# Side-chain swaps in a minibinder for Neck protein

The target is Neck protein.

Target sequence: MNTGVIAEAIQSYGRFAEMLDVPYLVDADILAFTLPPGKEDAPLGHPNGKFYVASAEQSFLQMEKDGYEFIAGHPYMALTPCYRTEEVLDDSHFNIFLKLELIEFYPSFGEVKEYAEEMRYFFWTYYKVQTRIVETEIGLDVEDMNGLELGSFGTRLSPQGHPYIYATAIAEPRASMAINRRNHD

Starting binder sequence: MIKKFEEYSKEEQEYILKGREKFIEIAVDYLLRHGYSPSEALENAEEKGLEQILIGAHELEKRGESLKKL

The predicted pose of the binder on its target:
């Protein structure tokens, strides 16, 4: 986990997004809301009956459930440690990774691509990593030129029925993998 | 690609339209509380409504779930 990359991303995205302190544990229904089909075993449970997040998107939705009202058209960001249970030959392992994620409720049409281009700008400007935007069924991904997914971007309706953009700002260690692979050429 | 409204069955279309009506009501209320004028709130809610519901319908279909949940 390269904290220097994270610090640069926070500074860069801080030009327009407000950092929030967010919960790292969420209710099962919040977790399930964004969980891909067939991934029901990936989440890490806490003894209190909540679950560790896989991204700050879940943290933001938990805040909404708990009564926080996000300002329409206002970008927020949060840094979360993210967890998954690893199923391997040994005893249980916990993978920890770090995500800086963005959210904006009631965005203008077309802003999803602007967030994706912001990630492309960041990687090129600070690390000279070439990236590309790839369309998905419901949104966009940003990949390095080797096909490593660096982030995802799209819209959803929240559990309360409000439209929002979700966007990756940076994810470690994937960002460092892309940076290091660039340096081997 | 997300299925278009016309590609759904008549029963599914009814769920989508009901979901859009609910979305517009919720969105207008939210936007008014956030300083939008009535005309701005309605225009934004109507512009976003069908596409957002169709994204939701696509996600339900991928999970094998009924569009009643919209």
């Amino acid at each position: 986990m390269n904290t220097g990359v994270i610090a640069e991303a926070i500074q860069s995205y801080g030009r327009f997004a407000e950092m929030l302190d967010v919960p790292y544990l969420v209710d099962a229904d919040i977790l399930a809301f964004t969980l891909p089909p067939g991934k029901e075993d990936a989440p890490l449970g806490h003894p209190n009956g909540k679950f560790y997040v896989a991204s700050a998107e879940q943290s933001f939705l938990q805040m909404e459930k708990d009564g926080y009202e996000f300002i329409a058209g206002h970008p927020y960001m949060a840094l979360t440690p993210c967890y998954r249970t690893e199923e391997v030959l040994d005893d249980s392992h916990f993978n920890i990774f770090l995500k800086l994620e963005l959210i904006e409720f009631y965005p203008s049409f077309g802003e999803v691509k602007e967030y994706a281009e912001e990630m492309r700008y960041f990687f090129w400007t600070y690390y000279k990593v070439q990236t590309r935007i790839v369309e998905t069924e419901i949104g966009l991904d940003v990949e390095d030129m080797n096909g490593l997914e660096l982030g995802s971007f799209g819209t959803r309706l929240s559990p309360q029925g409000h439209p929002y953009i979700y966007a990756t700002a940076i994810a470690e260690p994937r960002a460092s993998m892309a940076i290091n692979r660039r340096n081997h050429d | 690609m997300i299925k278009k409204f016309e590609e759904y069955s008549k029963e599914e279309q009814e769920y989508i339209l009901k979901g859009r009506e609910k979305f517009i009501e919720i969105a207008v209320d939210y936007l008014l509380r956030h300083g939008y004028s009535p005309s701005e709130a309605l225009e934004n809610a109507e512009e976003k409504g069908l596409e957002q519901i169709l994204i939701g319908a696509h996600e339900l279909e991928k999970r094998g779930e009924s569009l009643k949940k919209l």

Every structure and outcome below is a computed prediction, and none has been checked by experiment.

## The two binder helices and the target surface

Does the p.Ile26Lys/p.His34Phe mutant hold on to the target more tightly than the starting binder?

Result: Seemingly not; its predicted grip loosens. In the binder's first helix, Ile26 only grazes the target, while His34 nestles against target Glu69, Ile71 and Ala72, hydrogen bonding to Glu69 and the Ala72 backbone. Phenylalanine cannot make those bonds, a plausible cost, but the mutant has no reliable bound structure and either swap could be responsible.

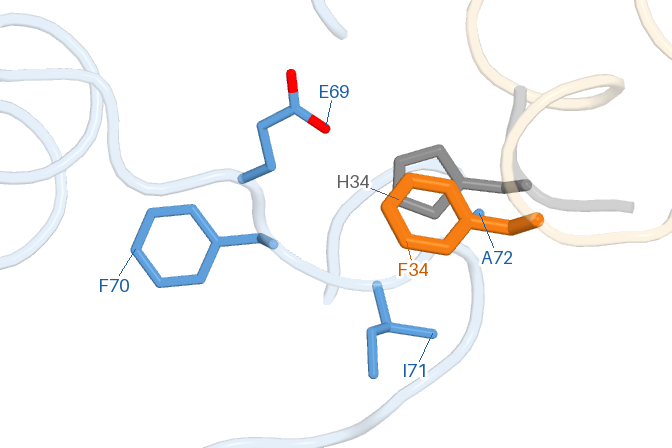
The p.His34Phe swap near target Glu69, Ile71 and Ala72, with the old side chain gray, the new one orange and target residues blue. In every panel, a dashed line is a polar contact in that particular model; the description keeps to bonds found in a majority of the models.

Does p.Phe23Val weaken or strengthen the association of the binder with the target?

Result: It weakens it greatly, by prediction. Binder Phe23, in the first helix, rests on Leu157 and Pro163 in the target's strands. The mutant cannot be placed with confidence; valine is also hydrophobic, but may be too short to cover this patch.

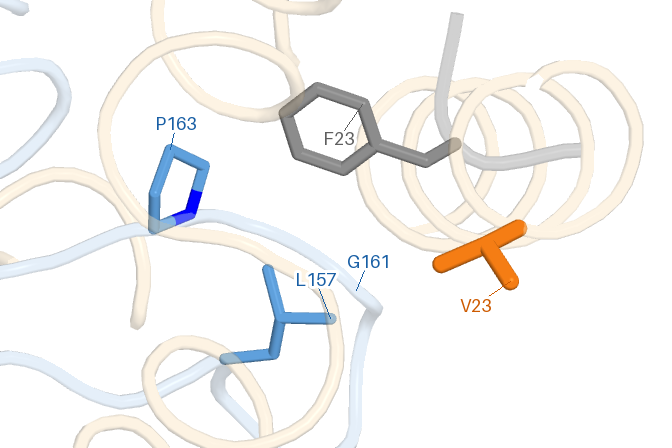
The p.Phe23Val swap, overlaid on the starting pose, near target Leu157 and Pro163.

Would p.Gln52Val bind the target more weakly than the current lead, still the starting binder, or more strongly?

Result: Far more weakly, the model suggests. Binder Gln52 reaches the same target pair, Leu157 and Pro163, from the second helix. No dependable pose emerges with valine, whose short, branched side chain may both lose that reach and suit the helix poorly.

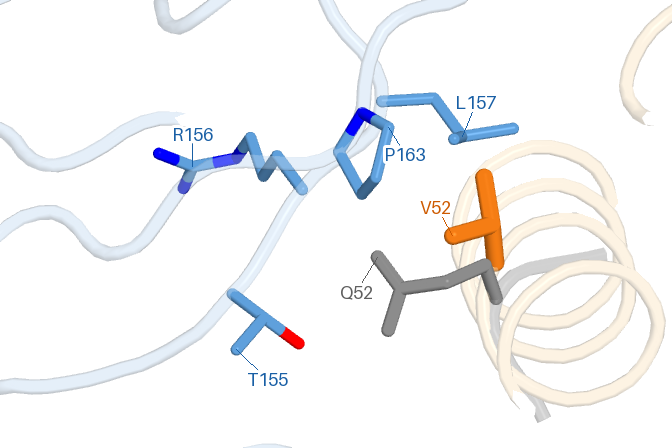
The p.Gln52Val swap, overlaid on the starting pose, near target Thr155, Leu157 and Pro163.

Does p.Ala27Gln give the binder a tighter hold?

Result: Seemingly not; the predicted hold is much looser. Binder Ala27 sets its methyl group against target loop residue Tyr106. The new contacts are uncertain, but a longer, polar glutamine could crowd a spot where the first helix lies close to the target.

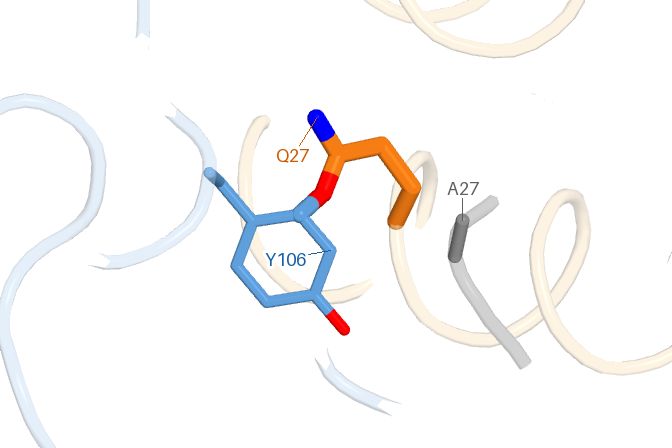
The p.Ala27Gln swap beside target Tyr106.

Does p.Glu59Phe weaken or strengthen the association?

Result: It weakens it sharply in the model. Binder Glu59, on the second helix, forms a salt bridge with target Arg156. Phenylalanine brings bulk without a charge or a hydrogen-bonding group, which may be why this mutant finds no convincing bound position.

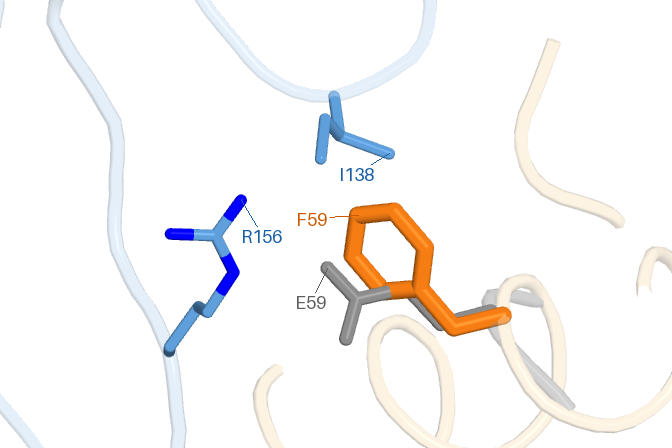
The p.Glu59Phe swap, overlaid on the starting pose, near target Ile138 and Arg156.

Would p.Phe23Trp bind more weakly than the current lead, or more strongly?

Result: Much more weakly, as predicted here. The fit of binder Phe23 on target Leu157 and Pro163 gives way to an uncertain pose. Since both smaller valine and larger tryptophan fare badly, the site seems to prefer something near the size of a single aromatic ring.

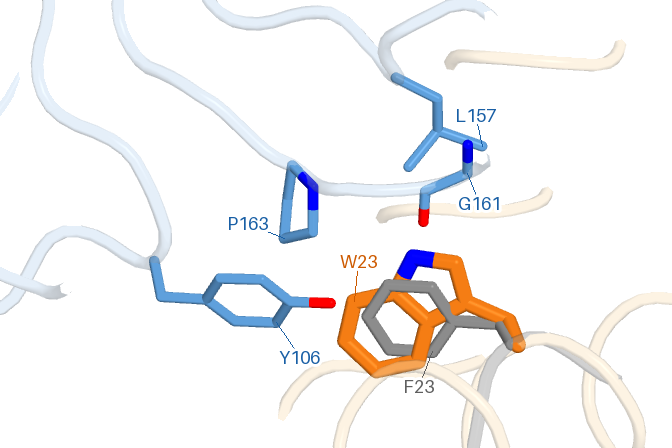
The p.Phe23Trp swap among target Tyr106, Leu157 and Pro163.

## Around target Tyr106 and Phe109

Does p.Leu31Phe/p.Glu47Asp hold the target more tightly?

Result: Seemingly not; its computed grip loosens greatly. Binder Leu31, in the first helix, leans on target Tyr106, whereas binder Glu47, in the second, just brushes target Phe109. The mutant has no trustworthy pose. Enlarging the closer contact looks more suspect than shortening the peripheral acid, though this pair alone cannot show it.

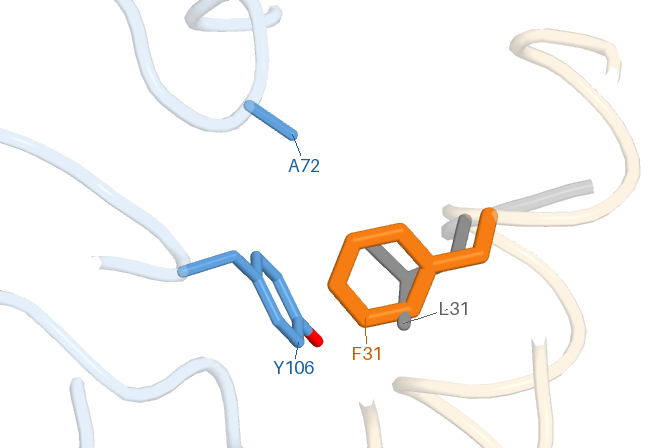
The p.Leu31Phe swap from this pair, overlaid on the starting pose, near target Ala72 and Tyr106.

Does p.Leu31Pro/p.Glu47Phe weaken or strengthen the association?

Result: It is predicted to weaken it severely, and no clear binding arrangement remains. Proline lacks the backbone hydrogen bond donor that a helix uses, so it may distort the turn facing target Tyr106. The other swap replaces a charge with a bulky ring near target Phe109, and the two effects cannot be separated.

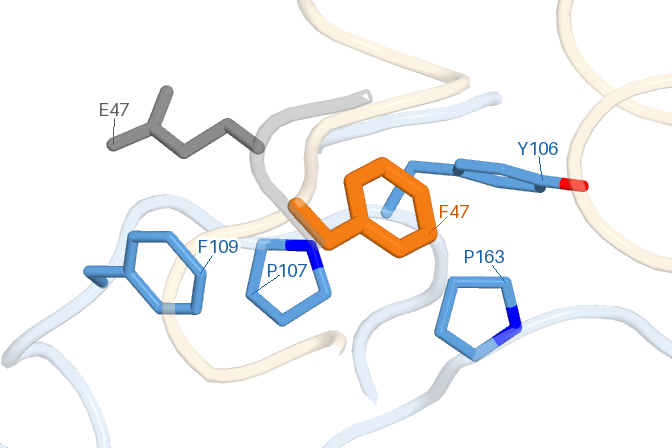
The p.Glu47Phe swap, overlaid on the starting pose, near target Tyr106, Pro107 and Phe109.

Would p.Leu31Phe alone bind more weakly than the current lead, or more strongly?

Result: Far more weakly, according to the prediction. Even with binder Glu47 intact, this swap is enough to leave the pose unresolved. Leucine probably fits against target Tyr106 in a way that a broader, rigid ring cannot.

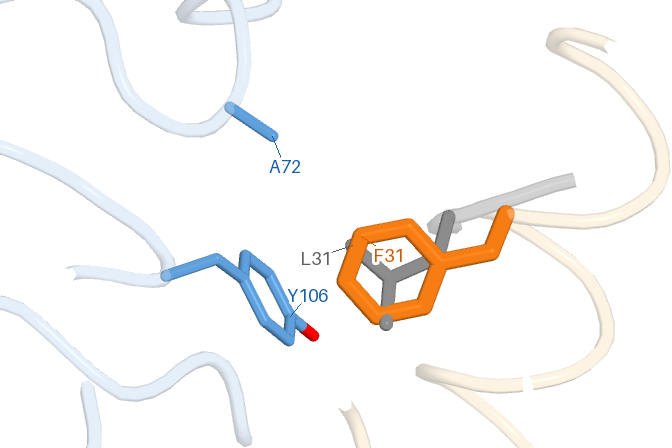
The lone p.Leu31Phe swap, overlaid on the starting pose, near target Ala72 and Tyr106.

## Binder position 52 and the target's strands

Does p.Gln52Tyr hold on to the target more tightly?

Result: Seemingly yes; the predicted grip is far tighter, and this mutant becomes the current lead. Where binder Gln52 met target Leu157 and Pro163, Tyr52 lies against Thr155 and Pro163. Aromatic rings often stack well on proline, which may account for the gain.

Other contacts adjust too. Binder Ile26 settles onto target Gly161 and binder Ile55 onto target Thr155, while binder Lys48 stops leaning on target Tyr106.

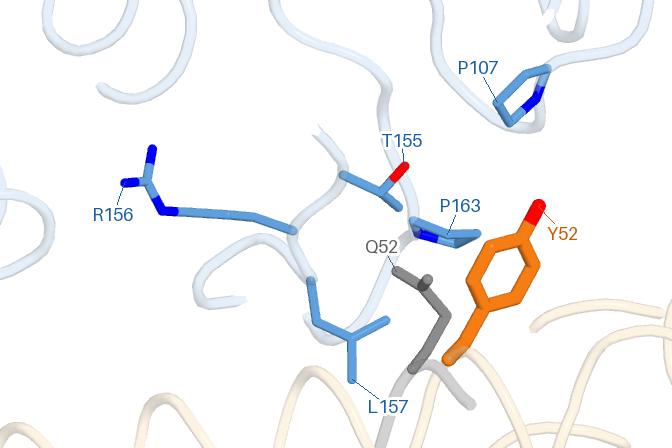
The p.Gln52Tyr swap among target Thr155, Leu157 and Pro163.

## The far end of the first helix

Does p.Tyr30Ser, made in the Tyr52 lead, weaken or strengthen the association?

Result: It weakens it greatly in the model. Binder Tyr30 fits among target Glu69, Ala72, Tyr106 and His162 and hydrogen bonds to the backbone of target Phe70. With serine the binder shifts, and Ser30 bonds instead to target Ser108 and the Ala72 backbone.

Binder Ala27 and Leu31 both leave target Tyr106. New contacts form, including binder Ile26 with that tyrosine, but they apparently do not make up for the missing ring.

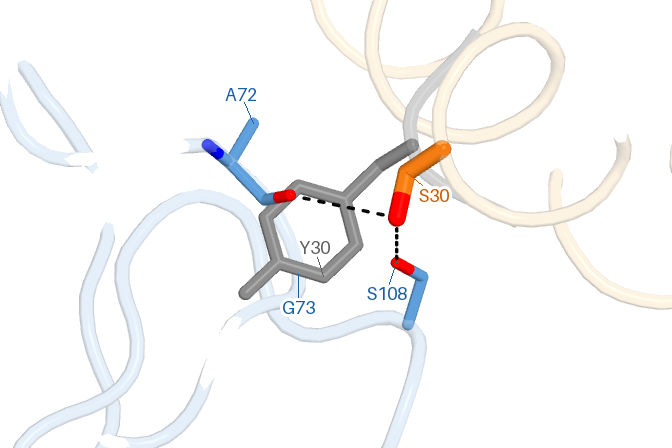
The p.Tyr30Ser swap near target Ala72 and Ser108, with the previous binder overlaid on the mutant's pose.

Would p.Tyr30Thr bind more weakly than the current lead, or more strongly?

Result: Much more weakly, by prediction, with no reliable pose. Threonine keeps a hydroxyl, as serine does, but presumably cannot carry it to the backbone of target Phe70 or fill the space between the surrounding loops.

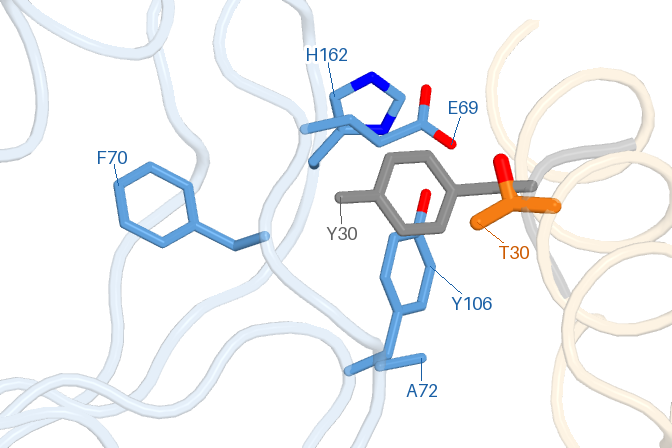
The p.Tyr30Thr swap, overlaid on the lead's pose, near target Phe70, Tyr106 and His162.

Does p.Tyr30Ile/p.Arg33Gln grip the target more tightly?

Result: Seemingly not; the modelled grip is far looser and the pose uncertain. Isoleucine offers hydrophobic bulk without tyrosine's ring or hydroxyl, and glutamine cannot replace the salt bridge from binder Arg33 to target Glu69. Neither swap is isolated, although the result agrees with the other losses of Tyr30.

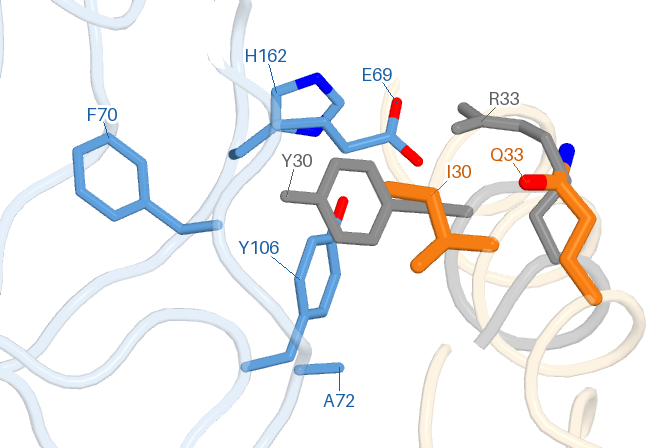
The p.Tyr30Ile/p.Arg33Gln swaps, overlaid on the lead's pose, near target Glu69, Phe70 and Tyr106.

Does p.Leu32Val weaken or strengthen the association?

Result: It does neither to any clear degree in the prediction, so the lead keeps Leu32. Neither side chain makes steady contact with the target, which probably explains why this position tolerates a swap while its neighbor Leu31 is so sensitive.

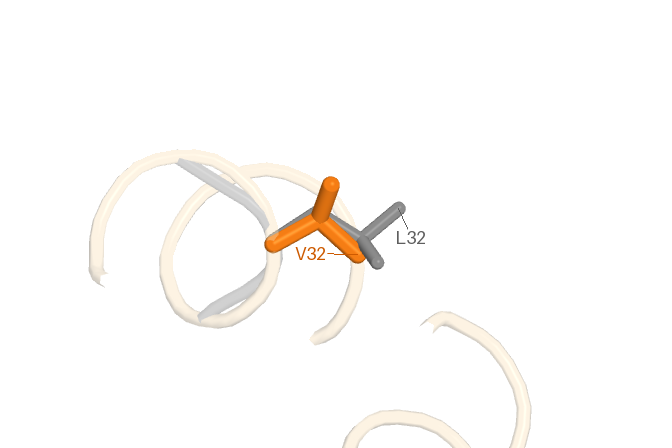
The p.Leu32Val swap, with no target residue near enough to draw.

## The target's strands and the Glu137 loop

Would p.Tyr52Leu bind more weakly than the current lead, or more strongly?

Result: Far more weakly, the model indicates. Binder Leu52 still touches target Pro163 but loses Thr155; the pose shifts, and binder Ile26 leaves target Gly161. Taken with the valine mutant, this suggests that the site rewards tyrosine's length and flat shape more than hydrophobicity alone.

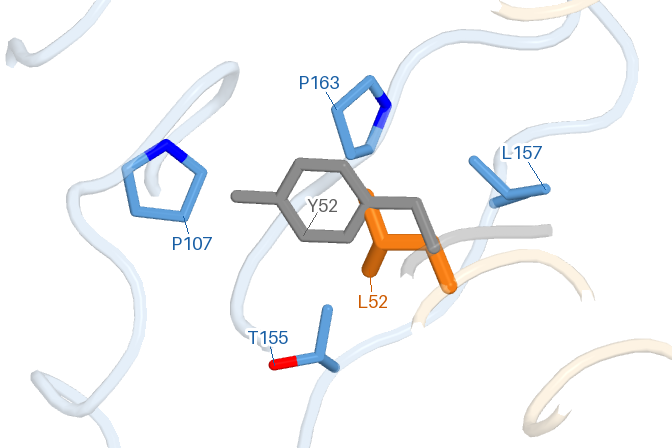
The p.Tyr52Leu swap near target Thr155, Leu157 and Pro163.

Does p.Phe23Tyr/p.Glu59Gln hold on to the target more tightly?

Result: Seemingly yes; its predicted grip tightens, and both swaps join Tyr52 in the current lead. Binder Phe23 sat on target Tyr106 and Pro163 in the previous lead, and Tyr23 keeps both contacts with a ring of the same size. Binder Gln59 gives up the salt bridge but lies along target Arg156 and hydrogen bonds to the backbone of target Leu157.

Binder Tyr52 also gains target Leu157, and binder Ile55 gains target Arg156, while binder Ile26 loses target Gly161. The new backbone bond is an appealing explanation, but neither swap is tried alone.

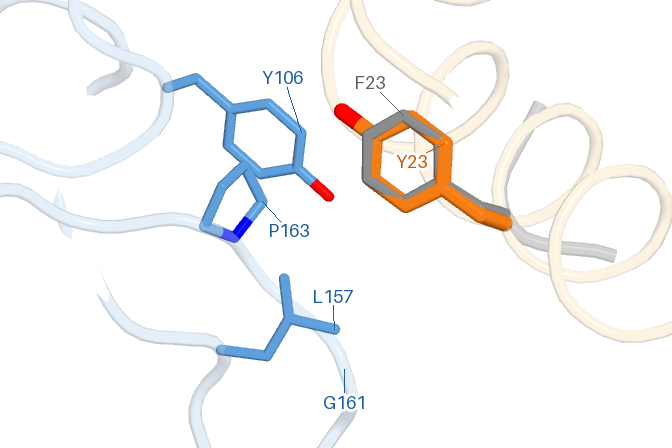
The p.Phe23Tyr swap among target Tyr106, Leu157 and Pro163.

Does p.Gln59Leu weaken or strengthen the association?

Result: It weakens it in the model, so Gln59 stays. Binder Leu59 still rests on target Arg156, but its side chain cannot bond to the Leu157 backbone. Binder Ile55 and Arg63 lose target Arg156 and Phe33, respectively, although binder Tyr23 picks up target Leu157. Since phenylalanine also fares poorly here, position 59 appears to need a polar tip.

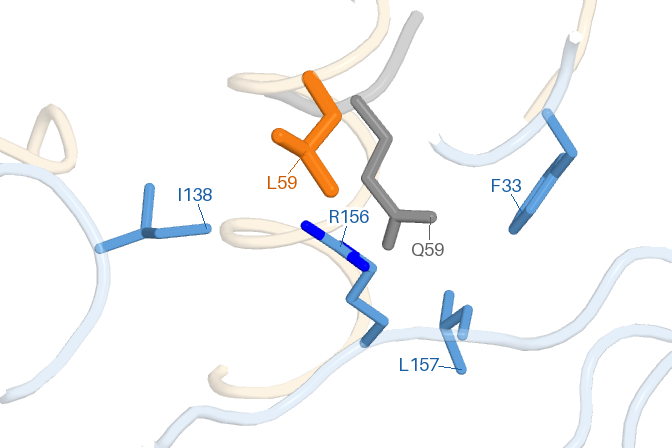
The p.Gln59Leu swap near target Phe33, Arg156 and Leu157.

Would p.Lys62Ala bind more weakly than the current lead, or more strongly?

Result: Probably neither; predicted binding is roughly equal, and the lead keeps Lys62. This second-helix lysine forms a salt bridge with target Glu137, whereas alanine only skims target Pro36 and Pro37. The bridge seems to add little, perhaps because water competes for both charges.

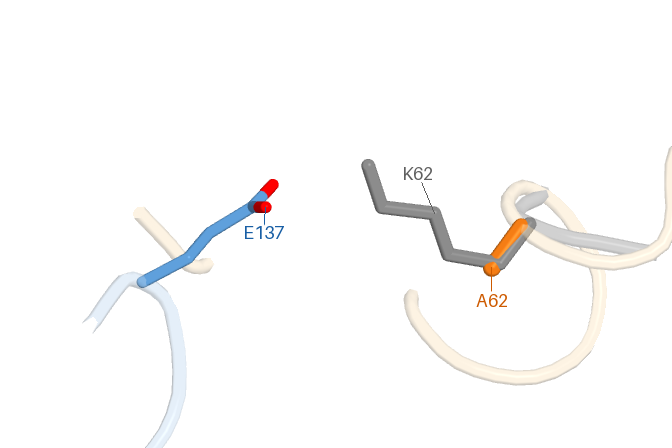
The p.Lys62Ala swap beside target Glu137.

## The whole interface

The best design overall is p.Phe23Tyr/p.Gln52Tyr/p.Glu59Gln, which is predicted to bind far better than the starting binder and has a confidently modelled interface.

Final binder sequence: MIKKFEEYSKEEQEYILKGREKYIEIAVDYLLRHGYSPSEALENAEEKGLEYILIGAHQLEKRGESLKKL

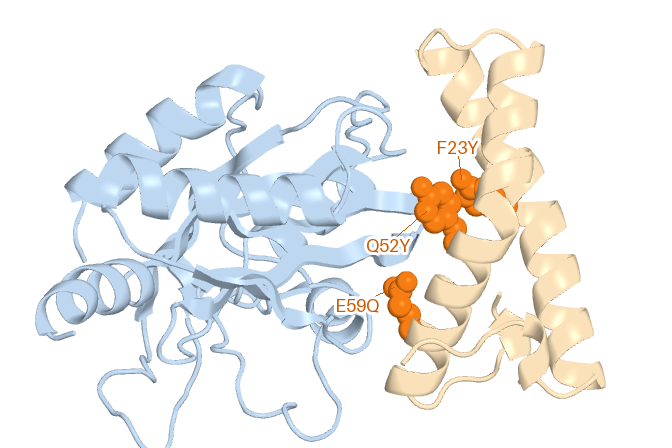
The final complex, with the target pale blue, the binder pale orange and the side chains that differ from the start as orange spheres.

On the binder's first helix, the predictions favor a close fit around target Tyr106: a single aromatic ring at 23, a small alanine at 27, tyrosine at 30 and leucine at 31. Binder Arg33 and His34 supply polar partners for target Glu69 and seem worth keeping, though each is changed only alongside another swap.

On the second helix, they favor tyrosine at 52, the one swap shown to give a large predicted gain by itself, lying across the target's strands. Position 59 does best with a polar side chain beside target Arg156, with glutamine favored when paired with binder Tyr23.

The predictions argue against shrinking the rings at binder positions 23, 30 and 52, putting tryptophan at 23, adding bulk at 27 or 31, or making 59 hydrophobic. Proline within a contact helix is also a likely risk. Positions 32 and 62 tolerate the swaps tried, and the latter shows that a salt bridge seen in a model need not contribute much to predicted binding.